Fitting a nanobody to a surface of acids and aromatic rings

Carboxylates and aromatic rings make different demands on a binder. A carboxylate is costly to strip of water unless it receives a polar partner, whereas a ring offers a face for close packing. This site on a DUF1440 domain-containing protein from the Terrabacteria group presented both, spread across helices and loops. All structures and outcomes described here were computed, with each predicted complex judged at its interface, and none was measured.

Target sequence: MGSTTPLGAVVRGLVAGAVGTLAMDALLYARYRHGGGQENWRRWEFSGDVHGWDDAPAPAQVGRRLVEGVFQRKLPDSRARLVNNITHWAYGIVAGASYGLLAGSTSKPRVSFGPLFGAGVWATGYVVLPPAGLYKQIWKYDRVTLAKDLSAHLLYGTTTAAAFAALARR

Starting nanobody: EVQLVESGGGLVQPGGSLTLSCAASGFTFSDYNMAWYRQAPGKKRELVAGVFVSGSTRYMDSVKGRFTISRDNAKNSVYLQMNSLRAEDTAVYYCAARHPGMRYLAYWGQGTLVTVSS

Folding the sequences together gives this model.
């Protein structure tokens, strides 16, 4: 029996999600550079291309709504970069913990469930974000956009699953 | 295939005007935020002006009041009207597109040189 405690599964899932997020961001940075972007990795990873709320991506806007909704205050433009980073990484890490709880409750976690997990995370964005006005309905995106987004999440899910399995063997 | 093609660069005297144009293809233009960046020799690439899907605009402080960005979604084009040009505006100007929700979906043109010199 290879099952772990719930706390152990959460901790390993958090670490696995961080590894998966890093792997995904490596792919996204490679695509950024291929498209002509010139920021170095550090500036790009810390959202150096986000100049304010008017050009802030979905993670920043989700984080903005949470903070402003809970604290009833407007966040200035200067916080868009920070909120994007926090929300992006928190989401990847928390999703990894969720994977860890599900996979850790089985006696034999399978790395082959990683792509399914990644596709599920990808699909969740197109369920949750359109009602919030942050994405269009999935059928209104061209297939290249959807494929790029899906492939990045498949990498995230597979890497998370592999990292979790490696941690589980220890 | 995504393409952004800049045009309109050239040599102009201080105080002069230029209009930069950028023709876009290969993506749904009306879904993307559009921007002009510039890179002077020895300097980092910097945002000059942006025009967003909402229609709102953003300008760097040093060009506000002198430059005007606009977009024409029917022609898949974005424009930068540059007035009262100064020597410090000399740079390669790049057209850029970025998806408002997914910042990793970003595209850049090859650039057009603007030289402001007497």
């Amino acid at each position: 029996m290879g099952s772990t405690t719930p706390l152990g599964a959460v901790v390993r899932g958090l670490v696995a999600g961080a590894v998966g997020t890093l792997a995904m961001d490596a792919l996204l940075y490679a695509r950024y550079r291929h498209g002509g972007g010139q920021e170095n990795w550090r500036r790009w990873e810390f959202s150096g291309d986000v100049h304010g709320w008017d050009d802030a991506p979905a993670p920043a806007q989700v984080g903005r709504r949470l903070v402003e909704g809970v604290f009833q205050r407007k966040l200035p433009d200067s916080r868009a970069r920070l909120v994007n980073n926090i929300t992006h990484w928190a989401y990847g890490i928390v999703a990894g913990a969720s994977y860890g709880l599900l996979a850790g409750s089985t006696s034999k976690p399978r790395v082959s469930f990683g792509p399914l997990f990644g596709a599920g995370v990808w699909a969740t964005g197109y369920v949750v974000l359109p009602p919030a006005g942050l994405y269009k309905q999935i059928w209104k995106y061209d297939r290249v956009t959807l494929a790029k987004d899906l492939s990045a999440h498949l990498l995230y899910g597979t890497t998370t699953a592999a990292a979790f399995a490696a941690l589980a063997r220890r | 295939e995504v393409q952004l093609v800049e045009s309109g660069g050239g040599l102009v005297q201080p105080g002069g005007s230029l209009t930069l144009s950028c023709a876009a293809s290969g993506f749904t233009f009306s879904d993307y935020n559009m921007a002009w960046y510039r890179q002077a020799p020895g300097k980092k690439r910097e945002l000059v002006a942006g025009v967003f899907v909402s229609g709102s605009t953003r300008y760097m402080d040093s060009v506000k009041g002198r430059f005007t960005i606009s977009r024409d979604n029917a022609k898949n084009s974005v424009y930068l009207q540059m007035n009262s040009l100064r020597a410090e505006d000399t740079a390669v100007y790049y057209c850029a597109a970025r998806h408002p929700g997914m910042r990793y979906l970003a595209y850049w043109g090859q650039g057009t040189l603007v030289t402001v010199s007497s």

Residues are numbered sequentially along each chain, without an antibody numbering scheme. Each mutant was made from the working design, meaning the best so far, and the changes fell in the nanobody's binding loops, CDR1, CDR2 and CDR3.

The first mutant combined Gly101→Arg, Met102→Lys, Arg103→Pro and Leu105→Tyr in CDR3, and predicted affinity fell. Lys102 paired with target Asp149, but Pro103 gave up arginine's salt bridge to target Asp49 and hydrogen bond to the Trp44 backbone. Tyr105 lost leucine's packing, and the whole nanobody shifted, obscuring the cause.

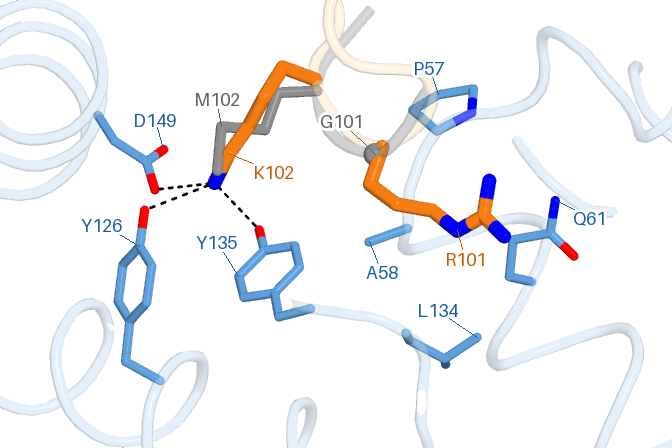
Met102→Lys and Gly101→Arg near target Ala58, Tyr135 and Asp149, with old side chains gray, new ones orange and target residues blue. Only one of the repeated predictions is pictured each time, with dashes for its possible hydrogen bonds; the text counts only contacts that most of the models share.

Phe52→His in CDR2 with Tyr107→His in CDR3 was predicted to weaken binding. Phe52 had lain against target Asp54 and Asp55, while histidine only grazed Asp54, and binder Arg58 lost its salt bridge there. Position 107 made little contact either way, so CDR2 seemed the likelier cause.

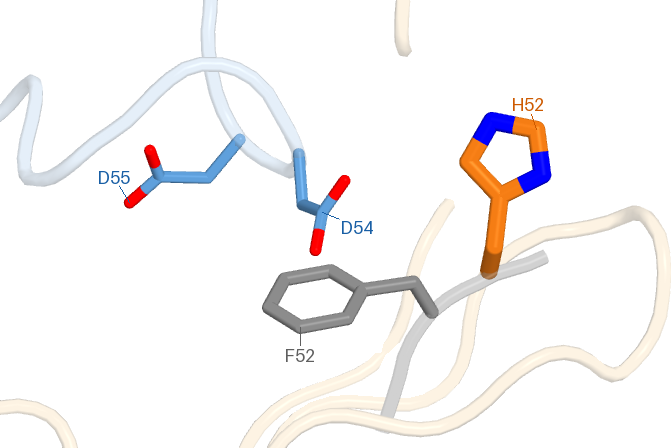
Phe52→His beside target Asp54 and Asp55.

With Arg58→Asn in CDR2 and Arg103→Asn, predicted binding was essentially unchanged. Salt bridges to target Asp49, Asp54 and Asp77 vanished, while hydrogen bonds appeared elsewhere, to target Gln38 and Asp142. These may have compensated, or the bridges may have been worth little. The mutant was not kept.

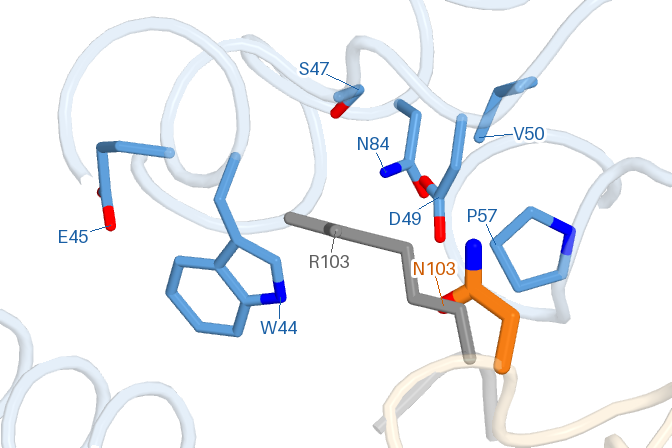
Arg103→Asn near target Trp44, Asp49 and Pro57.

Met102→Arg and Arg103→Pro reduced predicted binding. Arg102 bonded to target Tyr126 and Asp149, but proline let go of target Trp44 and Asp49, and binder Gly101 lost its backbone hydrogen bond to target Ala58. The new ion pair apparently did not cover the losses.

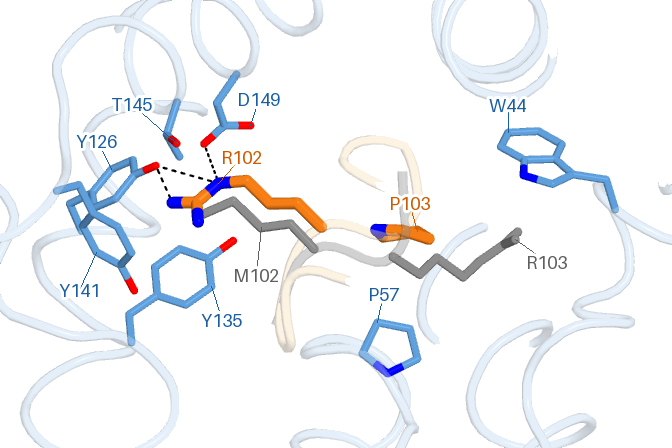
Met102→Arg and Arg103→Pro with target Pro57, Tyr126 and Asp149.

A mutant carrying Phe52→Leu and the CDR3 changes Arg98→Ser and Tyr104→Leu was less likely to bind, by the model. Both leucines still packed against the target, although Leu104 could not supply tyrosine's hydrogen bond to target Asp149. Ser98 made no lasting contact where arginine had bridged target Asp49 and Asp55. Leaving these acids without their partners plausibly hurt.

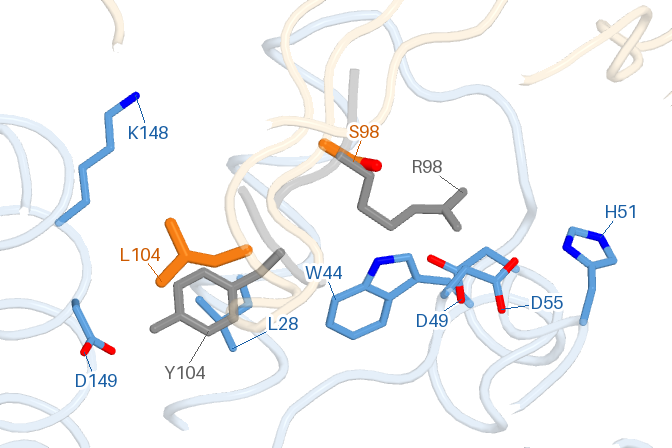
Tyr104→Leu and Arg98→Ser with target Leu28, Asp49, Asp55 and Asp149.

Asp31→Asn in CDR1, together with Arg98→Ser, His99→Asn and Arg103→Lys in CDR3, lowered predicted affinity. Salt bridges to target Lys136, Asp49 and Asp55 disappeared, and Asn99 scarcely reached target Tyr141, where histidine had rested. Lys103 preserved arginine's charge without reproducing its ion pair.

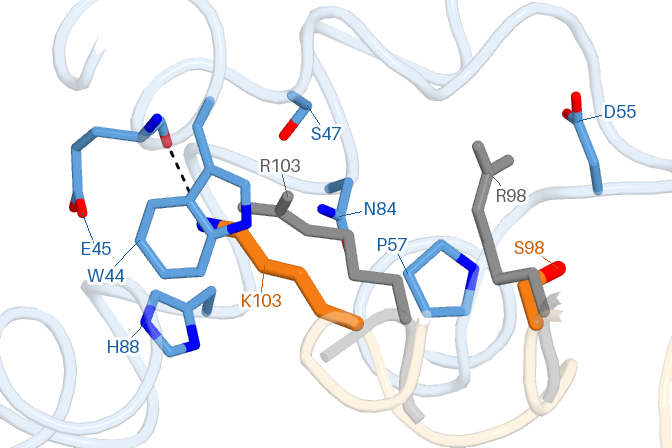
Arg103→Lys and Arg98→Ser with target Trp44, Glu45 and Asp55.

Gly101→Gln, Met102→Leu and Ala106→Ser, all in CDR3, raised predicted affinity, and this mutant became the working design. Glycine had offered only backbone, whereas Gln101 lay against target Tyr135 and Tyr141 and hydrogen-bonded to the latter. Leu102 left methionine's place among the target tyrosines for Asp149, and Ser106 stayed peripheral. Glutamine's mix of methylenes and amide may have suited those rings, though its effect was not isolated.

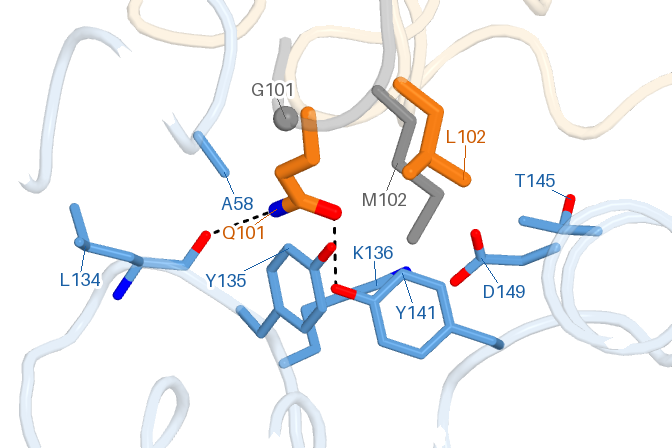
Gly101→Gln and Met102→Leu near target Tyr135, Tyr141 and Asp149.

Thr28→Gly in CDR1 and Thr57→His in CDR2 were predicted to strengthen binding, and both were carried forward. Neither position had much contact before or after. Elsewhere, binder His99 replaced Gln101 in packing against target Tyr141, and binder Arg98 lost its salt bridge to target Asp55. The contacts did not explain the gain.

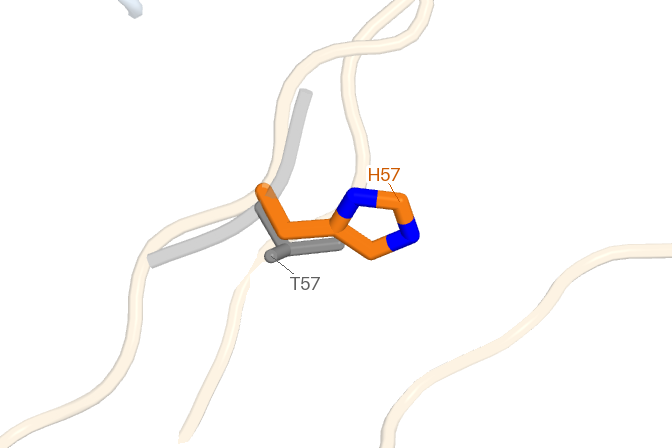
Thr57→His, with no target residue near enough to be drawn.

After Arg58→Gln and Arg103→Gln, predicted affinity dropped. Gln103 found target Pro59 and His88, but the arginines' salt bridges were gone, as was the hydrogen bond from binder Tyr104 to target Asp149. Since asparagines had been tolerated here in the starting design, lost charge alone seemed an incomplete explanation.

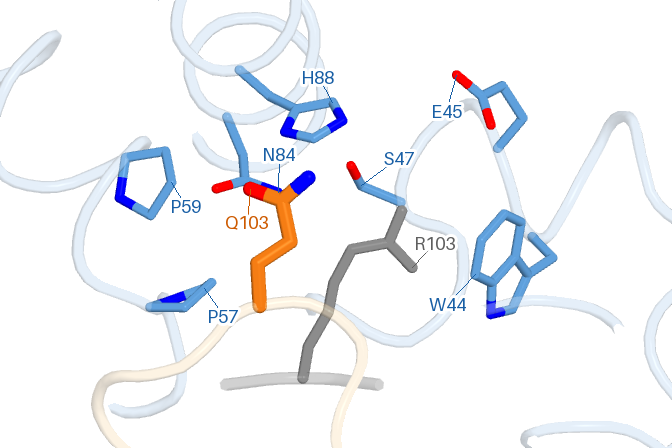
Arg103→Gln among target Pro57, Pro59 and His88.

Combining Arg98→Ser, Leu102→Ile and Tyr104→Ser reduced predicted binding. Isoleucine met target Asp149 much as leucine had. The serines were more suspect: Ser98 forfeited hydrogen bonds to the target backbone at Asp49 and Asp55, and Ser104 touched target Leu28 and Arg31 but no longer bonded to Asp149.

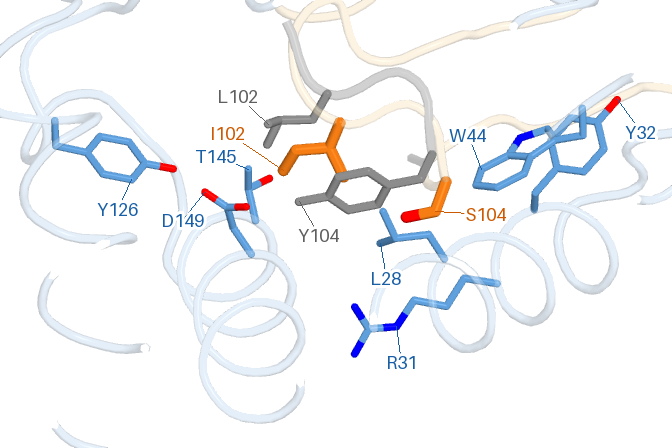
Tyr104→Ser and Leu102→Ile with target Leu28, Arg31 and Asp149.

With Phe52→His, Arg103→Asp and Ser106→Tyr, predicted affinity fell sharply. His52 traded packing for a hydrogen bond to the backbone of target Asp54, and Tyr106 leaned on target Tyr32. Asp103 bonded to target Asn84 but put negative charge where arginine had paired with target Asp49, so repulsion may have contributed.

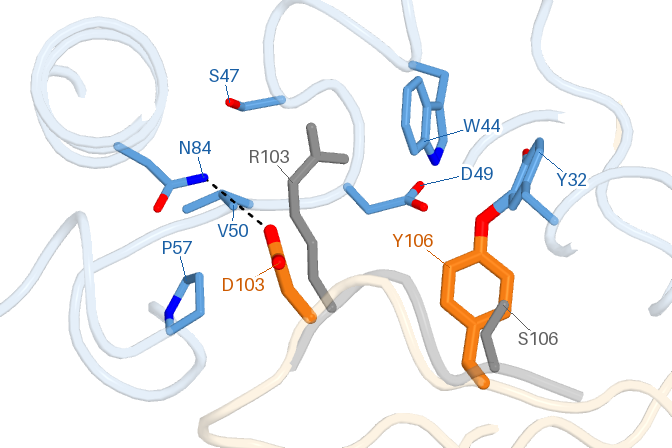
Arg103→Asp and Ser106→Tyr with target Tyr32, Asp49 and Asn84.

Gly28→Asn, Arg98→Phe, Pro100→Ser and Arg103→Pro improved predicted binding and gave the new working design. Asn28, Phe98 and Ser100 only brushed the target. Pro103 surrendered arginine's polar bonds but nestled against target Pro57 and Pro59, while binder Gln101 gained packing on target Leu134 and Tyr141 and a hydrogen bond to the Leu134 backbone. Proline had earlier appeared in poorer mutants, so any benefit from its rigidity probably depended on the surrounding loop.

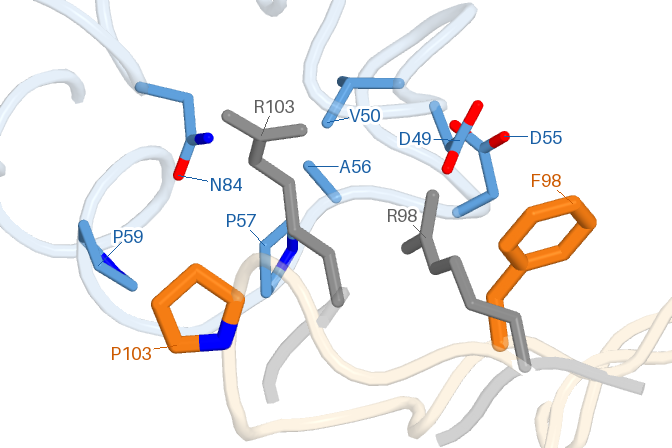
Arg103→Pro and Arg98→Phe with target Asp49, Pro57 and Pro59.

Tyr32→Leu in CDR1, with Phe52→Lys and His99→Phe, was predicted to weaken binding greatly. Lys52 lay beside target Asp54 and Asp55 without forming a salt bridge, and binder Arg58 exchanged its bridges to target Asp54 and Asp77 for Asp55. Phe99 moved from target Tyr141 to Thr145, and Leu32 lost an already faint contact. Adding positive charge near acids thus did not guarantee an ion pair.

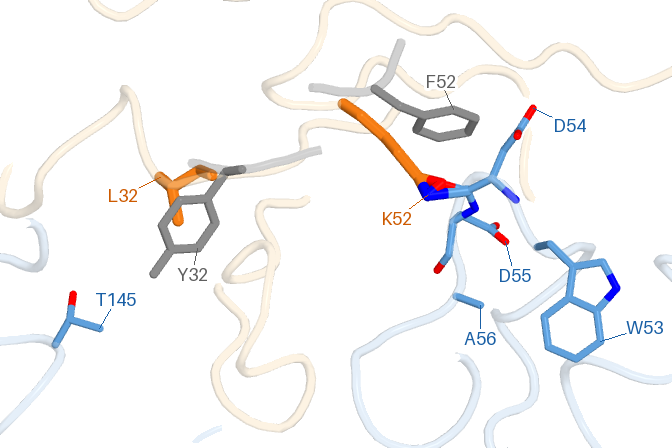
Phe52→Lys and Tyr32→Leu with target Asp54, Asp55 and Thr145.

Phe98→Gly and Gln101→Val made the nanobody less likely to bind, by the model. Valine still touched target Tyr135 and Tyr141, but the hydrogen bonds to Tyr141 and the target backbone at Ala58 and Leu134 were lost. Packing alone may have been insufficient, although Gly98 could also have loosened the loop.

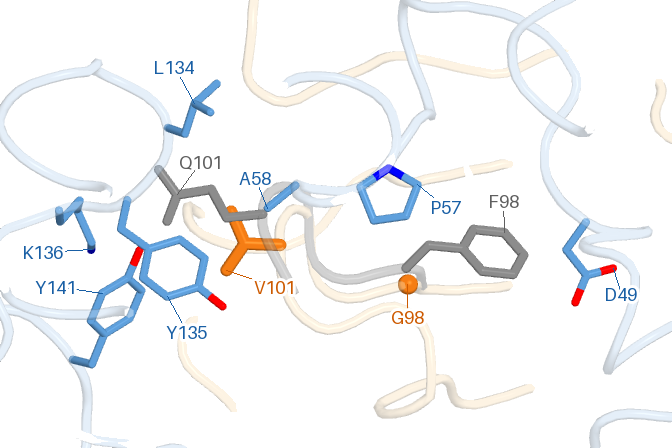
Gln101→Val and Phe98→Gly with target Asp49, Leu134, Tyr135 and Tyr141.

His99→Tyr, Gln101→Trp, Tyr104→Leu and Ser106→Lys brought a large fall in predicted affinity. The new rings packed around target Tyr141 and Thr145, and Lys106 paired with target Asp49. However, Trp101 lacked glutamine's hydrogen bonds to target Leu134 and Tyr141. In the working design, Tyr104 had settled among target Leu28, Trp44, Glu45, Gly48 and His88, bonding to the Glu45 backbone, and of these leucine retained only Leu28. Such losses may have outweighed the additions.

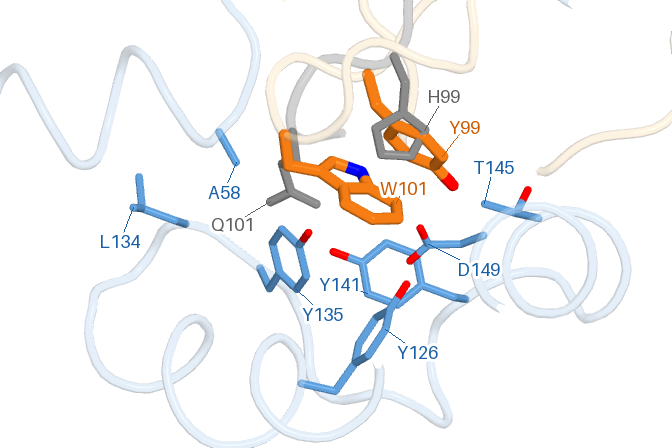
Gln101→Trp and His99→Tyr near target Tyr126, Tyr135, Tyr141 and Thr145.

For Leu102→Gly with Tyr104→Phe, predicted binding was reduced. Glycine removed the packing against target Tyr135 and Asp149, and neighboring binder Gln101 rearranged its hydrogen bonds. Phe104 left tyrosine's niche for target Pro57, suggesting that the hydroxyl had helped to seat the ring.

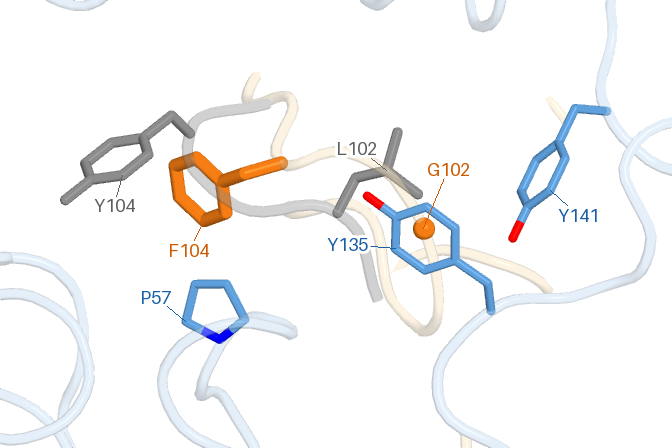
Tyr104→Phe and Leu102→Gly with target Pro57, Tyr135 and Tyr141, the old binder overlaid on the new pose.

When Leu102→Trp accompanied Tyr104→Phe, predicted affinity fell steeply. Tryptophan spread across target Tyr126, Tyr135 and Tyr141, yet Phe104 kept only target Leu28, and binder Leu47 and Arg58 lost contacts with target His51 and Asp54, respectively. This mutant differed from the preceding one only at 102, so tryptophan appeared more costly than glycine, perhaps because its bulk disturbed the wider fit.

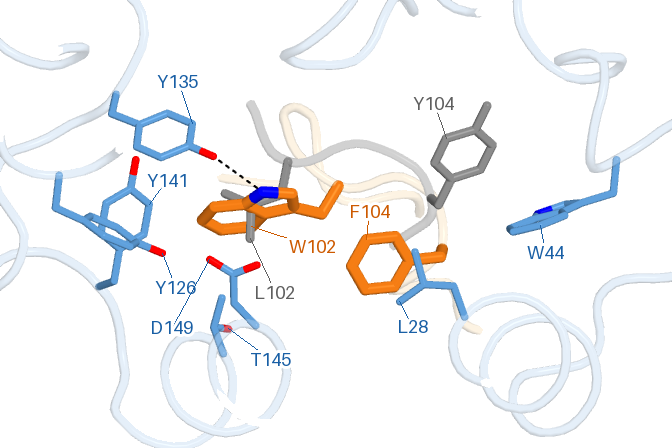
Leu102→Trp and Tyr104→Phe with target Leu28, Tyr126, Tyr135 and Tyr141.

Asn33→His in CDR1 and Phe52→Tyr left predicted binding about the same, and neither was adopted. His33 made closer contact with target Asp55, while Tyr52 covered target Asp54 and Asp55 as phenylalanine had, its hydroxyl adding no evident bond.

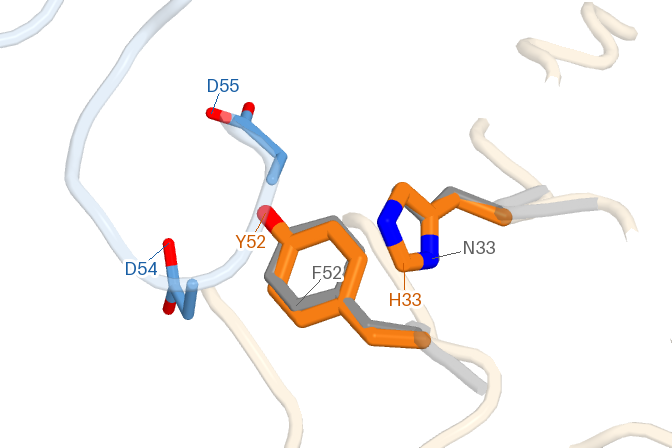
Phe52→Tyr and Asn33→His beside target Asp54 and Asp55.

The best design overall carried Thr28→Asn, Thr57→His, Arg98→Phe, Pro100→Ser, Gly101→Gln, Met102→Leu, Arg103→Pro and Ala106→Ser. Its predicted binding was far better than that of the starting nanobody, and its interface was modelled with confidence.

Final sequence: EVQLVESGGGLVQPGGSLTLSCAASGFNFSDYNMAWYRQAPGKKRELVAGVFVSGSHRYMDSVKGRFTISRDNAKNSVYLQMNSLRAEDTAVYYCAAFHSQLPYLSYWGQGTLVTVSS

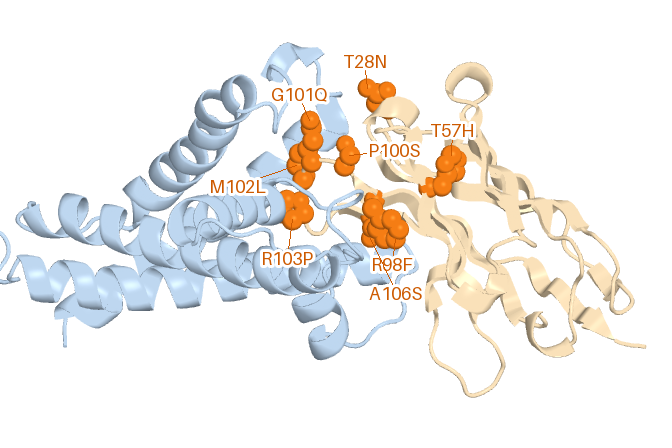
The whole final complex, with the target pale blue, the binder pale orange and side chains that differ from the start as orange spheres.

The predictions favored a CDR3 that combined close fit with well-placed hydrogen bonds. That meant histidine at 99 against target Tyr141, glutamine at 101 to pack and bond around target Leu134, Tyr135 and Tyr141, and a medium aliphatic residue at 102. In that loop they also favored proline at 103 against the target prolines, and tyrosine at 104 reaching the target Glu45 backbone. Outside CDR3, they favored phenylalanine or tyrosine at 52 and retained Arg58 beside target Asp54 and Asp77, along with binder Asp31 opposite target Lys136. The nanobody framework took part too, with Tyr37 and Leu47 on target His51, and Arg45 and Trp108 along the target stretch from Gly35 to Gln38.

Because changes came in groups, the cautions remain inferences. The predictions disfavored mutants with histidine or lysine at 52, serine or glycine at 98, valine or tryptophan at 101, a positive charge or an extreme of size at 102, an acid at 103, or any tested replacement of Tyr104. Despite the site's many acids, they favored a well-seated, largely neutral CDR3 over extra salt bridges.